Substitutions in an antibody Fv designed against a nucleotidyltransferase domain protein

The target is a polymerase beta nucleotidyltransferase domain-containing protein from Aquificales.

Target sequence: MRLYDFEKKALKRIFEDFDGEIYIFGSRLKNDKKGGDIDIILKPKKKLFLKDILKIQAKYFLLTDTNIDIIQYDENNPFIKEVMKNAKKLDLSSL

Starting heavy and light variable domains, each numbered sequentially: VH: EVQLVESGGGLVQPGGSLRLSCAASGFTVSKYVMSWVRQAPGKGLEWVASIFLRQRMEDYADSVKGRFTISADTSKNTAYLQMNSLRAEDTAVYYCARLQSGIAAFDLWGQGTLVTVSS VL: DIQMTQSPSSLSASVGDRVTITCRASQDIDLFLAWYQQKPGKAPKLLIYSASTLQSGVPSRFSGSGSGTDFTLTISSLQPEDFATYYCQQFGGDPFTFGQGTKVEIK

Co-folded model of the target and the binder:
């Protein structure tokens, strides 16, 4: 899992009040790849609405000048189920 | 090169239906929140509906909930607004707009399509 | 719903004037506010996002400030092409709402 220090700080800030599980997937899981957007799956304890996801992404952009791609876990979404097979749980306290 | 083109507006009677289309070029609609914003003649802007297709999330203004359905087709790179049970107060120019999620703002707008609901 | 109240509803100003438009949210919306310009018969155009960040291609005479509930759009030296209606929009709550607009006219 490849994250720069500024990305780790931003992730801690945008999720500081988040209650649930956070997973990372996509290119950032490969050690030999550089760059690319951070891809996140959220498993919140309380369902998020579209505005909630948009605010988190906008806060990340404000802090980093880069994009973050956030989706909410949905067991009925085939794409999300497939990417979850290789997604890694993100522990904010260990960043 | 990046643009949105709306179509499908026209004159319709109260209680009728129309389907608006918003064809996108230069980007993939499934990666963005696509929205419809309307403007009644001489009035301000009113958000109508948004879709994040990749997430299967949709949201509607209370004034249209139950009557309008937003959808998108990734194979055609097009968003749609199905409008049923139309009322006179739905008369407006309907804009398709892309919400740039990183900046949380509508950074791309079409030129609009006029819907007139009149007997 | 978060109500967005713009002031003034309209104004007249001369070329070269400093113009200030305010937008007040009924609830705290943090920095989640955008400003748009709309000319007659045209679609809105994004000017400012996240309260104060200038969109690419927008002249530097436009600026935004504020956070929470009170926001300001400033045009430092009004130009003839700035004759338009300006809208704020909040992204901090559901539903997304616009201010009622401020029409800027040349005196």
């Amino acid at each position: 899992m490849r994250l720069y220090d500024f990305e780790k700080k931003a992730l801690k800030r945008i999720f500081e009040d988040f209650d649930g599980e956070i997973y990372i997937f996509g290119s950032r899981l490969k050690n030999d790849k550089k760059g690319g957007d951070i891809d996140i799956i959220l498993k919140p304890k309380k369902k998020l609405f579209l505005k909630d996801i948009l605010k988190i992404q906008a806060k990340y952009f404000l802090l980093t000048d880069t994009n973050i791609d956030i989706i909410q876990y949905d067991e009925n979404n085939p794409f999300i189920k497939e990417v979850m097979k290789n997604a890694k749980k993100l522990d904010l306290s260990s960043l | 090169e990046v643009q949105l083109v709306e179509s499908g507006g026209g004159l319709v009677q109260p209680g009728g239906s129309l389907r608006l289309s918003c064809a996108a070029s230069g980007f993939t609609v499934s990666k963005y929140v696509m929205s419809w914003v309307r403007q009644a003649p001489g009035k301000g802007l009113e958000w109508v509906a948004s879709i994040f297709l990749r997430q299967r999330m949709e949201d509607y203004a209370d004034s249209v909930k139950g009557r309008f359905t937003i959808s998108a087709d990734t194979s055609k790179n097009t968003a749609y607004l199905q409008m049923n049970s139309l009322r006179a107060e739905d008369t407006a120019v309907y804009y398709c707009a892309r919400l740039q999620s990183g900046i949380a703002a509508f950074d791309l707008w079409g030129q609009g399509t006029l819907v007139t609901v009149s007997s | 719903d978060i109500q967005m109240t713009q002031s003034p509803s309209s104004l007249s100003a001369s070329v070269g004037d400093r113009v200030t438009i305010t937008c007040r949210a009924s609830q705290d919306i943090d920095l989640f506010l955008a400003w748009y310009q709309q000319k007659p018969g045209k679609a809105p155009k994004l000017l400012i996002y996240s309260a104060s960040t200038l969109q690419s291609g927008v002249p530097s005479r436009f600026s935004g400030s504020g956070s929470g509930t009170d926001f300001t759009l400033t045009i430092s030296s009004l130009q003839p092409e700035d004759f338009a209606t300006y809208y704020c929009q909040q992204f901090g709550g559901d539903p997304f709402t616009f201010g009622q607009g401020t029409k800027v006219e040349i005196k």

Every structure and binding outcome here comes from computational prediction, not from measurement.

Is heavy Q55->N, in CDR-H2, a gain or a loss for binding? A predicted gain. The glutamine lies against I71 and Q72 on a target strand and hydrogen bonds to the backbone of Q72. Asparagine, one methylene shorter, keeps that bond and the I71 contact and adds a bond to the backbone of target I70. Its neighbours benefit too: heavy R54 meets target I71 and forms a salt bridge with D69, and heavy R56 forms one with target D74, although heavy V33 loses target L50. The shorter amide may let the whole loop settle against the strand. This variant becomes the parent sequence.

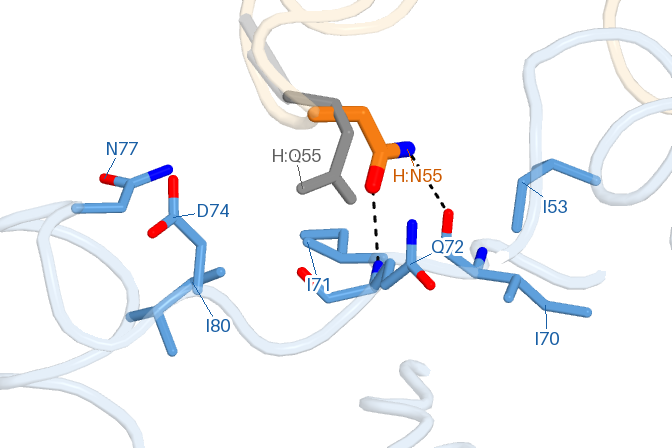
Heavy Q55->N beside target I70, I71 and Q72, with the old side chain gray, the new one orange and target residues blue. Throughout, dashed lines are the polar contacts of just the one model drawn; some don't hold up in repeat predictions, and the text doesn't count them.

Consider heavy G102->L, in CDR-H3. Does it raise, lower or preserve binding? It lowers predicted binding sharply. The glycine only grazes target Q57, A58, F61 and N67. Leucine rests against F61 and N67, but heavy M57 loses target Q72 and light F96 loses target L54. What looks like spare room may be too tight for a side chain, or the loop may need a backbone shape that favours glycine. G102 stays.

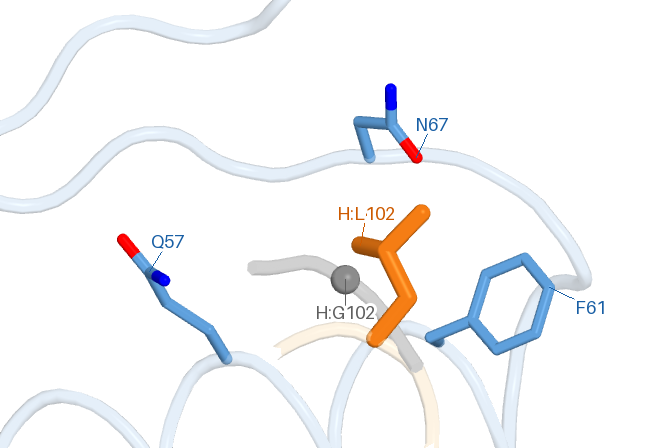
Heavy G102->L with target Q57, F61 and N67.

Might heavy I103->L, next door, be expected to bind more poorly? No, binding should be similar. Both isomers lie against F61 on the target's helix, and heavy V33 regains target L50. The aromatic ring seems content with either greasy partner, and the parent sequence is unchanged.

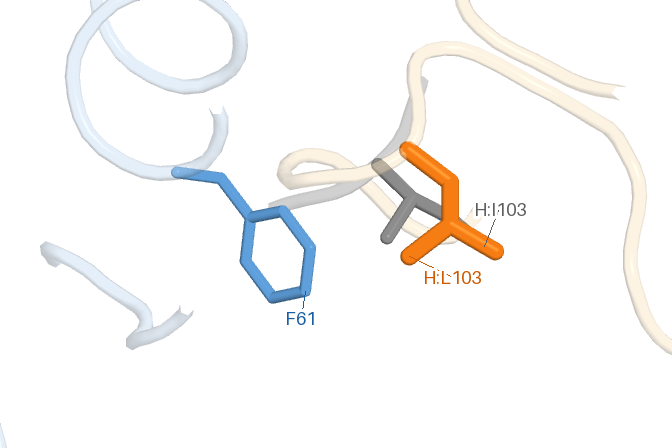
Heavy I103->L with target F61.

Does heavy I103->P reduce affinity for the target? No, it raises the predicted affinity. Proline keeps the contact with target F61, and light F91 now reaches target A58. Proline rings sit well against aromatic rings, and their restricted backbone may steady CDR-H3 in a shape that fits the helix. P103 joins N55 in the parent sequence.

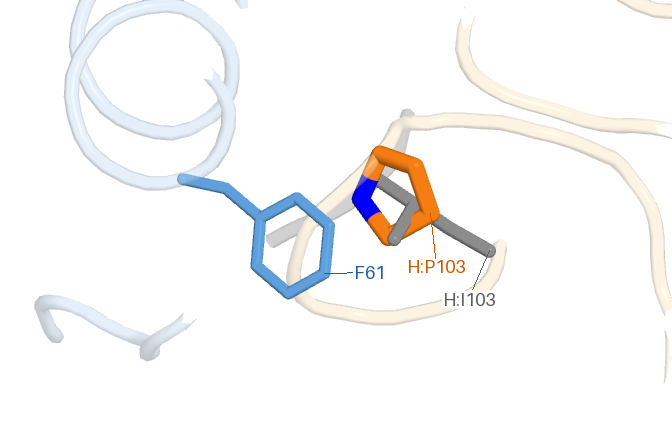
Heavy I103->P with target F61.

Does heavy P103->D make the association less stable? Yes, far less stable in the model. Where proline rests on target F61, aspartate only brushes F61 and A58. Heavy M57 also loses target Q72. Target K51 gains a salt bridge with heavy D59 and a contact with light F96, but these do not compensate. A carboxylate is costly to pull out of water, and this nonpolar patch probably offers nothing in return. Proline remains.

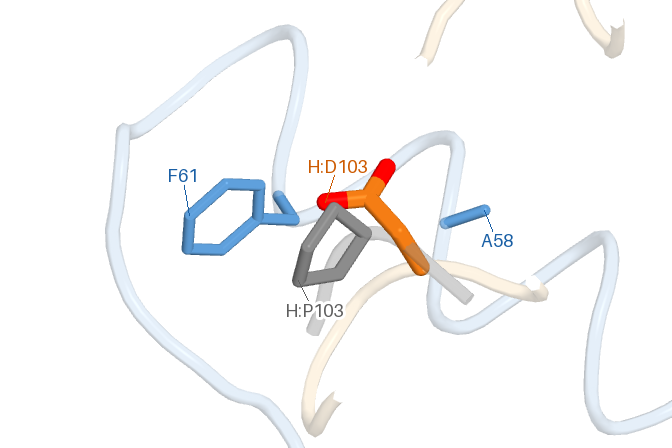
Heavy P103->D with target A58 and F61.

Is the reversion heavy N55->Q better, worse or the same as the parent sequence? Worse, by prediction. This time glutamine matches asparagine's contacts, bonding to the backbone of target I70 and Q72 and touching I71. However, the salt bridge from heavy R54 to target D69 disappears. Taken with the first variant, this suggests that asparagine's advantage lies in how it positions its neighbour more than in an extra hydrogen bond. N55 is kept.

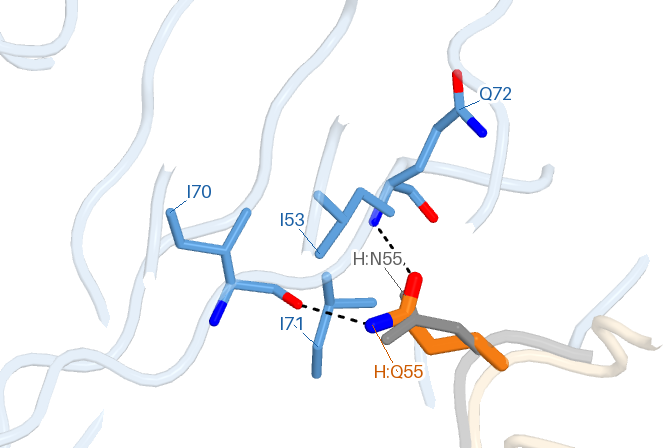
Heavy N55->Q with target I70, I71 and Q72.

Would you call heavy G102->S a gain or a loss? Seemingly a large loss. Unlike glycine, serine presses on target Q57 and hydrogen bonds to N67. The backbone of heavy S101 also bonds to target Q57, and heavy P103 reaches target A58. The price appears elsewhere: heavy R54 loses its salt bridge to target D69, heavy N55 its bond to target I70, and light F91 its contact with target A58. Even a small side chain here may disturb how the other loops sit, so glycine stays.

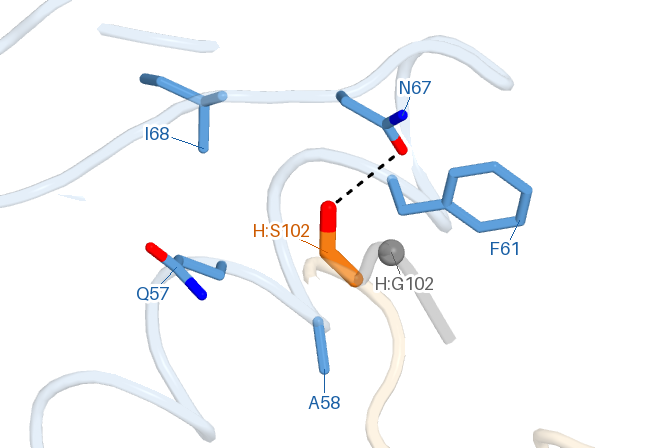
Heavy G102->S with target Q57, A58, F61 and N67.

Now take heavy G102->P. Does it raise, lower or preserve binding? It greatly lowers computed binding. Proline makes firmer contact than glycine with target Q57, F61 and N67, while light F91 slips off target A58. A large, a polar and a rigid replacement have now all fared badly, which points to a need for glycine's small size or backbone freedom. The parent sequence stands.

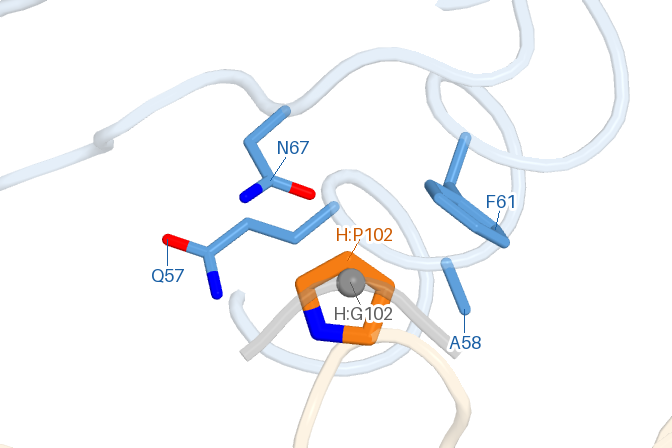
Heavy G102->P with target Q57, F61 and N67.

Should we expect heavy S50->K, in CDR-H2, to bind more poorly? Yes, poorer binding is expected. Serine scarcely reaches target L50, whereas lysine lies against it. Heavy R54 trades its salt bridge with target D69 for a backbone hydrogen bond to target N77, and light L31 loses target L62. A long, charged side chain beside a leucine may nudge the binder out of place. Serine is retained.

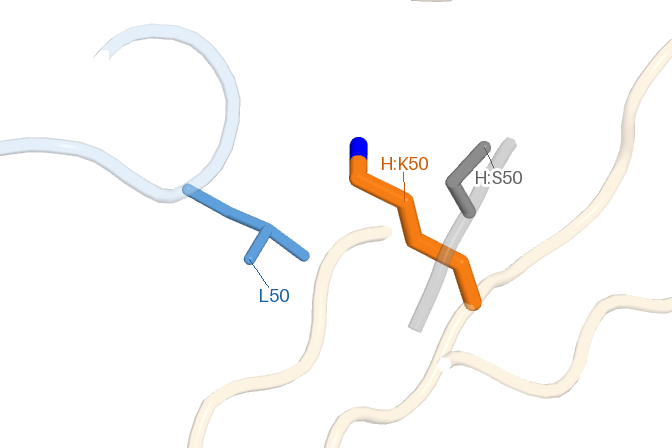
Heavy S50->K with target L50.

Do heavy D59->N and light D94->R together reduce affinity? Yes, the predicted reduction is large. Heavy 59, in CDR-H2, is only marginally in touch with target L50 as either residue. Light D94, in CDR-L3, lies against target K51, which the arginine hardly meets. The binder shifts on the target, and heavy M57 and light F91 lose target Q72 and A58, respectively. Removing two negative charges and adding a positive one near a lysine is plausibly unfavourable, though neither substitution can be blamed alone. Both are dropped.

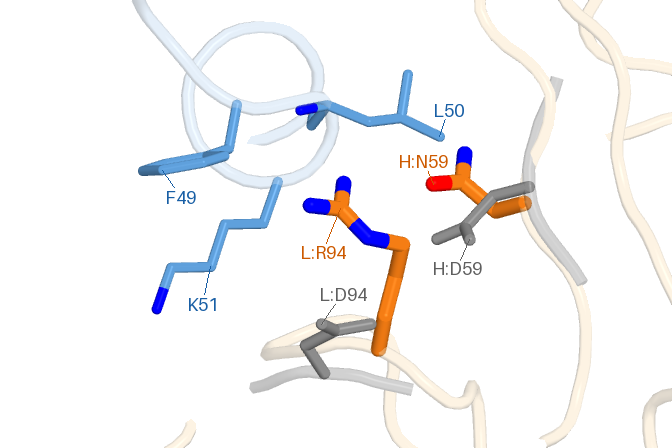
Heavy D59->N and light D94->R with target F49, L50 and K51, the old binder overlaid on the new pose.

Does pairing heavy V33->I, in CDR-H1, with light D94->Y make the association less stable? Yes, it is predicted to be much less stable. Valine only skims target L54, while isoleucine meets both L50 and L54. Tyrosine keeps the aspartate's contact with target K51 and adds L50, but light F91 loses target A58. The contacts do not readily explain so large a drop. Crowding around target L50 and loss of the charge near K51 are both possible, and neither substitution is kept.

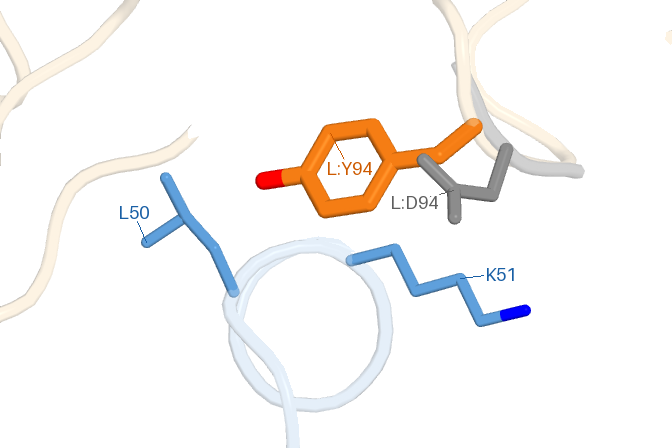
Light D94->Y with target L50 and K51, the old binder overlaid on the new pose.

Is heavy F52->W with light P95->F better, worse or the same as the parent sequence? Better, according to the model. In CDR-H2, phenylalanine rests only on target L50, whereas tryptophan spans L50, I53, L54 and Q57 along the helix. In CDR-L3, the proline has no consistent target contact, and its replacement just grazes target K51. A broad indole covering a largely hydrophobic helix face is an appealing explanation, but the two substitutions arrive together and the credit cannot be divided. Both enter the parent sequence.

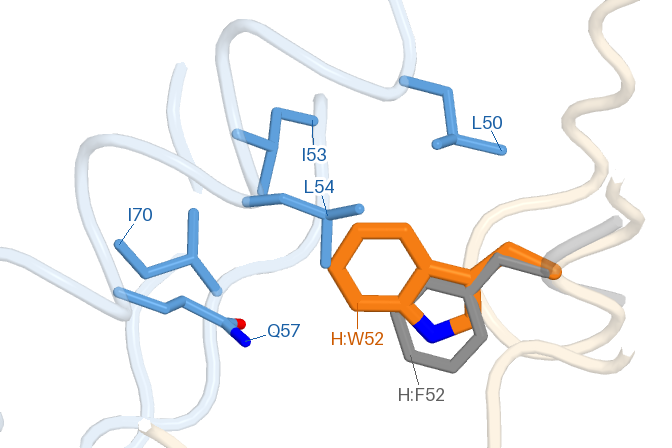
Heavy F52->W with target L50, I53, L54 and Q57.

Is light S50->K, in CDR-L2, a gain or a loss in your view? Seemingly neither, since predicted binding hardly moves. Serine only brushes target L62. Lysine lies along target F61 and L62 and forms a salt bridge with D65. Heavy S101 gains a hydrogen bond to target Q57, while heavy M57 loses target Q72. A salt bridge at the edge of an interface competes with water, which may be why this one earns so little. It is not adopted.

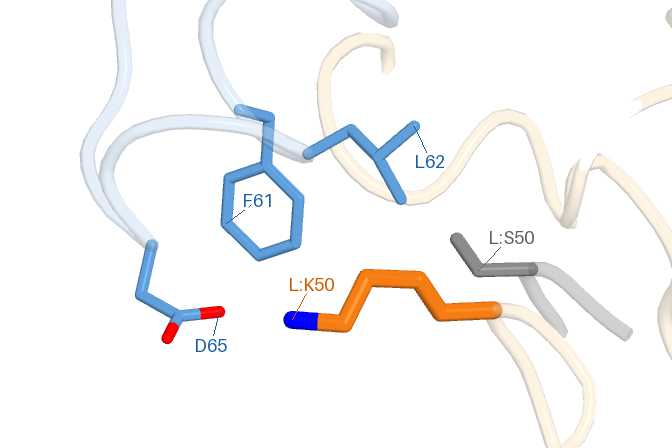
Light S50->K with target F61, L62 and D65.

Consider heavy G102->S again, now with heavy W52 and light F95 present. Does it raise, lower or preserve binding? It lowers predicted binding, though less severely than before. Serine turns glycine's glancing contact with target F61 into a firm one, and heavy P103 reaches target A58, but light F32 loses target K59. The details change with the background, yet the preference for glycine holds, and G102 remains.

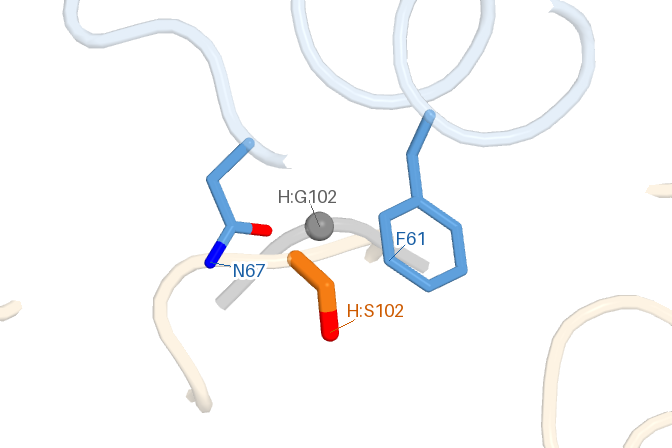
Heavy G102->S with target F61 and N67.

Might light G93->P, in CDR-L3, weaken binding? No, similar binding is expected. Both residues stay at the fringe of target K51 and K55, and light F95 picks up target L54. Unlike heavy G102, this glycine apparently does not need its flexibility. With no clear benefit, the parent sequence is unchanged.

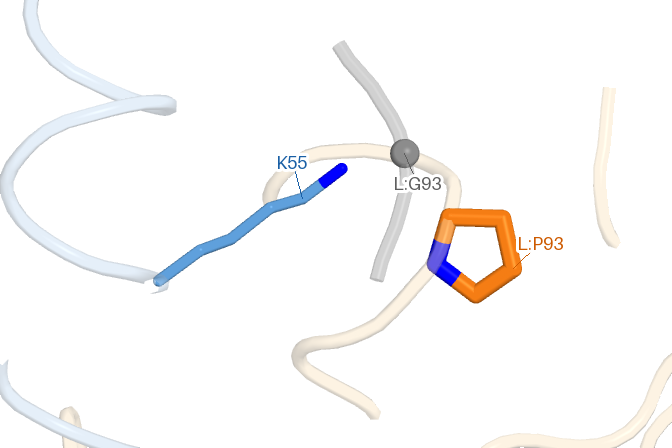
Light G93->P with target K55.

Does the neighbouring light G92->Y reduce affinity? No, it leaves predicted affinity about where it is. Glycine hydrogen bonds to target K55 through its backbone. Tyrosine preserves that bond and adds its ring against the lysine. The useful interaction probably belongs to the main chain, which both residues supply. Glycine is kept.

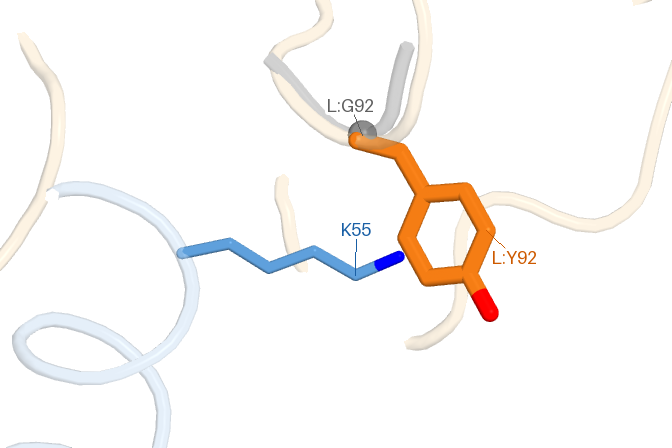
Light G92->Y with target K55.

Do heavy W52->V and light D94->W make the association less stable? Yes, the modelled association is less stable. Valine holds only target L50, giving up I53, L54 and Q57. At light 94, tryptophan lies against target K51, which the aspartate in this parent sequence only grazes. Heavy D59 gains target L50, but heavy M57, heavy L99 and light F32 lose target Q72, L54 and K59, respectively. The result fits a need for a large ring at heavy 52, although the light substitution could also contribute. Neither is carried forward.

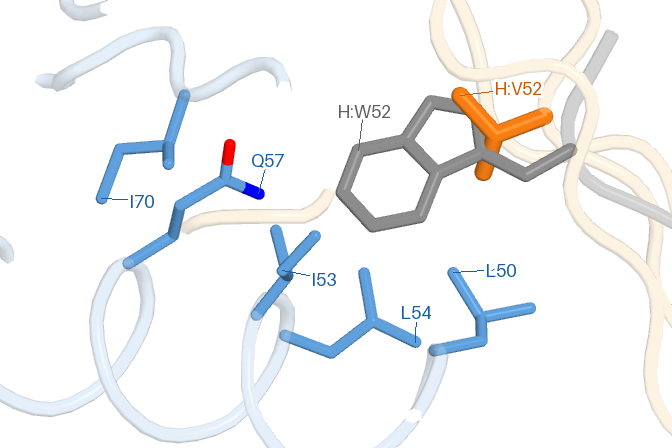
Heavy W52->V with target L50, I53, L54 and Q57.

Is heavy A104->L, in CDR-H3, combined with light S50->K better, worse or the same? About the same in the prediction. Alanine has no regular target contact, while leucine reaches target A58. The lysine again extends beyond serine to meet target F61, L62 and D65. Heavy S101 bonds to target Q57, light F91 exchanges target A58 for K51, and light F32 loses target K59. Since the lysine alone is neutral, leucine seems to add little, perhaps merely taking over A58 from light F91. The parent sequence is retained.

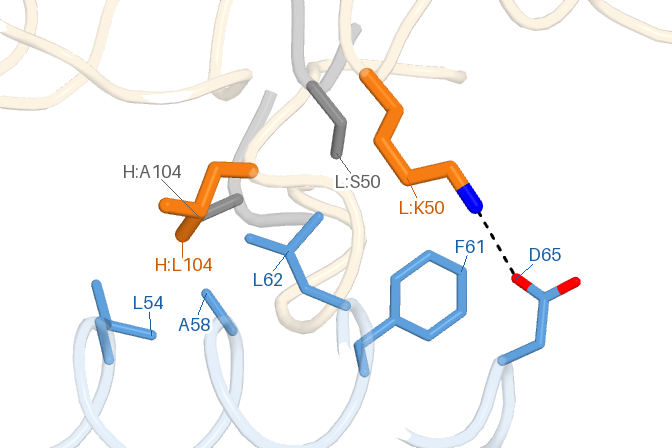
Heavy A104->L and light S50->K with target A58, F61, L62 and D65.

The best design overall carries heavy F52->W, Q55->N and I103->P with light P95->F. It is predicted to bind far better than the starting design, and its interface is modelled with confidence.

Final sequences: VH: EVQLVESGGGLVQPGGSLRLSCAASGFTVSKYVMSWVRQAPGKGLEWVASIWLRNRMEDYADSVKGRFTISADTSKNTAYLQMNSLRAEDTAVYYCARLQSGPAAFDLWGQGTLVTVSS VL: DIQMTQSPSSLSASVGDRVTITCRASQDIDLFLAWYQQKPGKAPKLLIYSASTLQSGVPSRFSGSGSGTDFTLTISSLQPEDFATYYCQQFGGDFFTFGQGTKVEIK

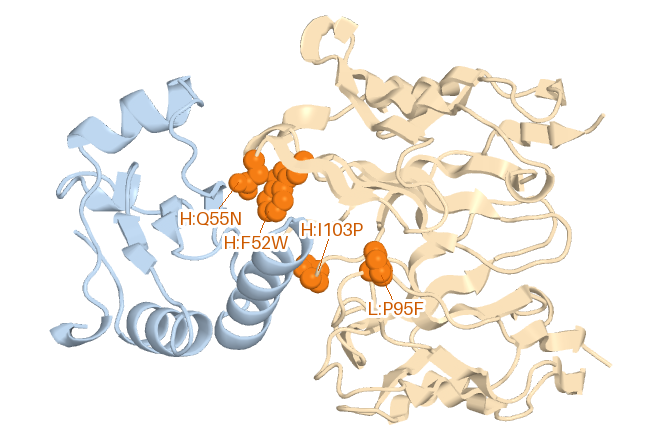
The whole final complex, with the target pale blue, the binder pale orange and side chains that differ from the start as orange spheres.

What, then, does this target want? Along its helix, the predictions favour nonpolar cover. Heavy W52 spans target L50, I53, L54 and Q57, supported by heavy M57 and L99, though tryptophan's benefit is seen only together with light F95. Target F61 prefers a nonpolar partner at heavy 103, with proline the best of those tried. Light L31, F32 and F91 cover more of the helix, and the backbone of light 92 bonds to target K55.

Along the target's strand and the loop after it, the predictions favour precise polar contacts. A short amide at heavy 55 bonds to the backbone of target I70 and Q72, flanked by heavy R54 and R56, which pair with target D69 and D74.

They disfavour replacing heavy G102 and placing aspartate at heavy 103 or lysine at heavy 50. Every variant that replaces light D94 also fares worse, though each carries a second substitution. Extra contacts from light 50, light 92 or heavy 104 bring no clear predicted gain, so a new contact is best judged alongside whatever it displaces.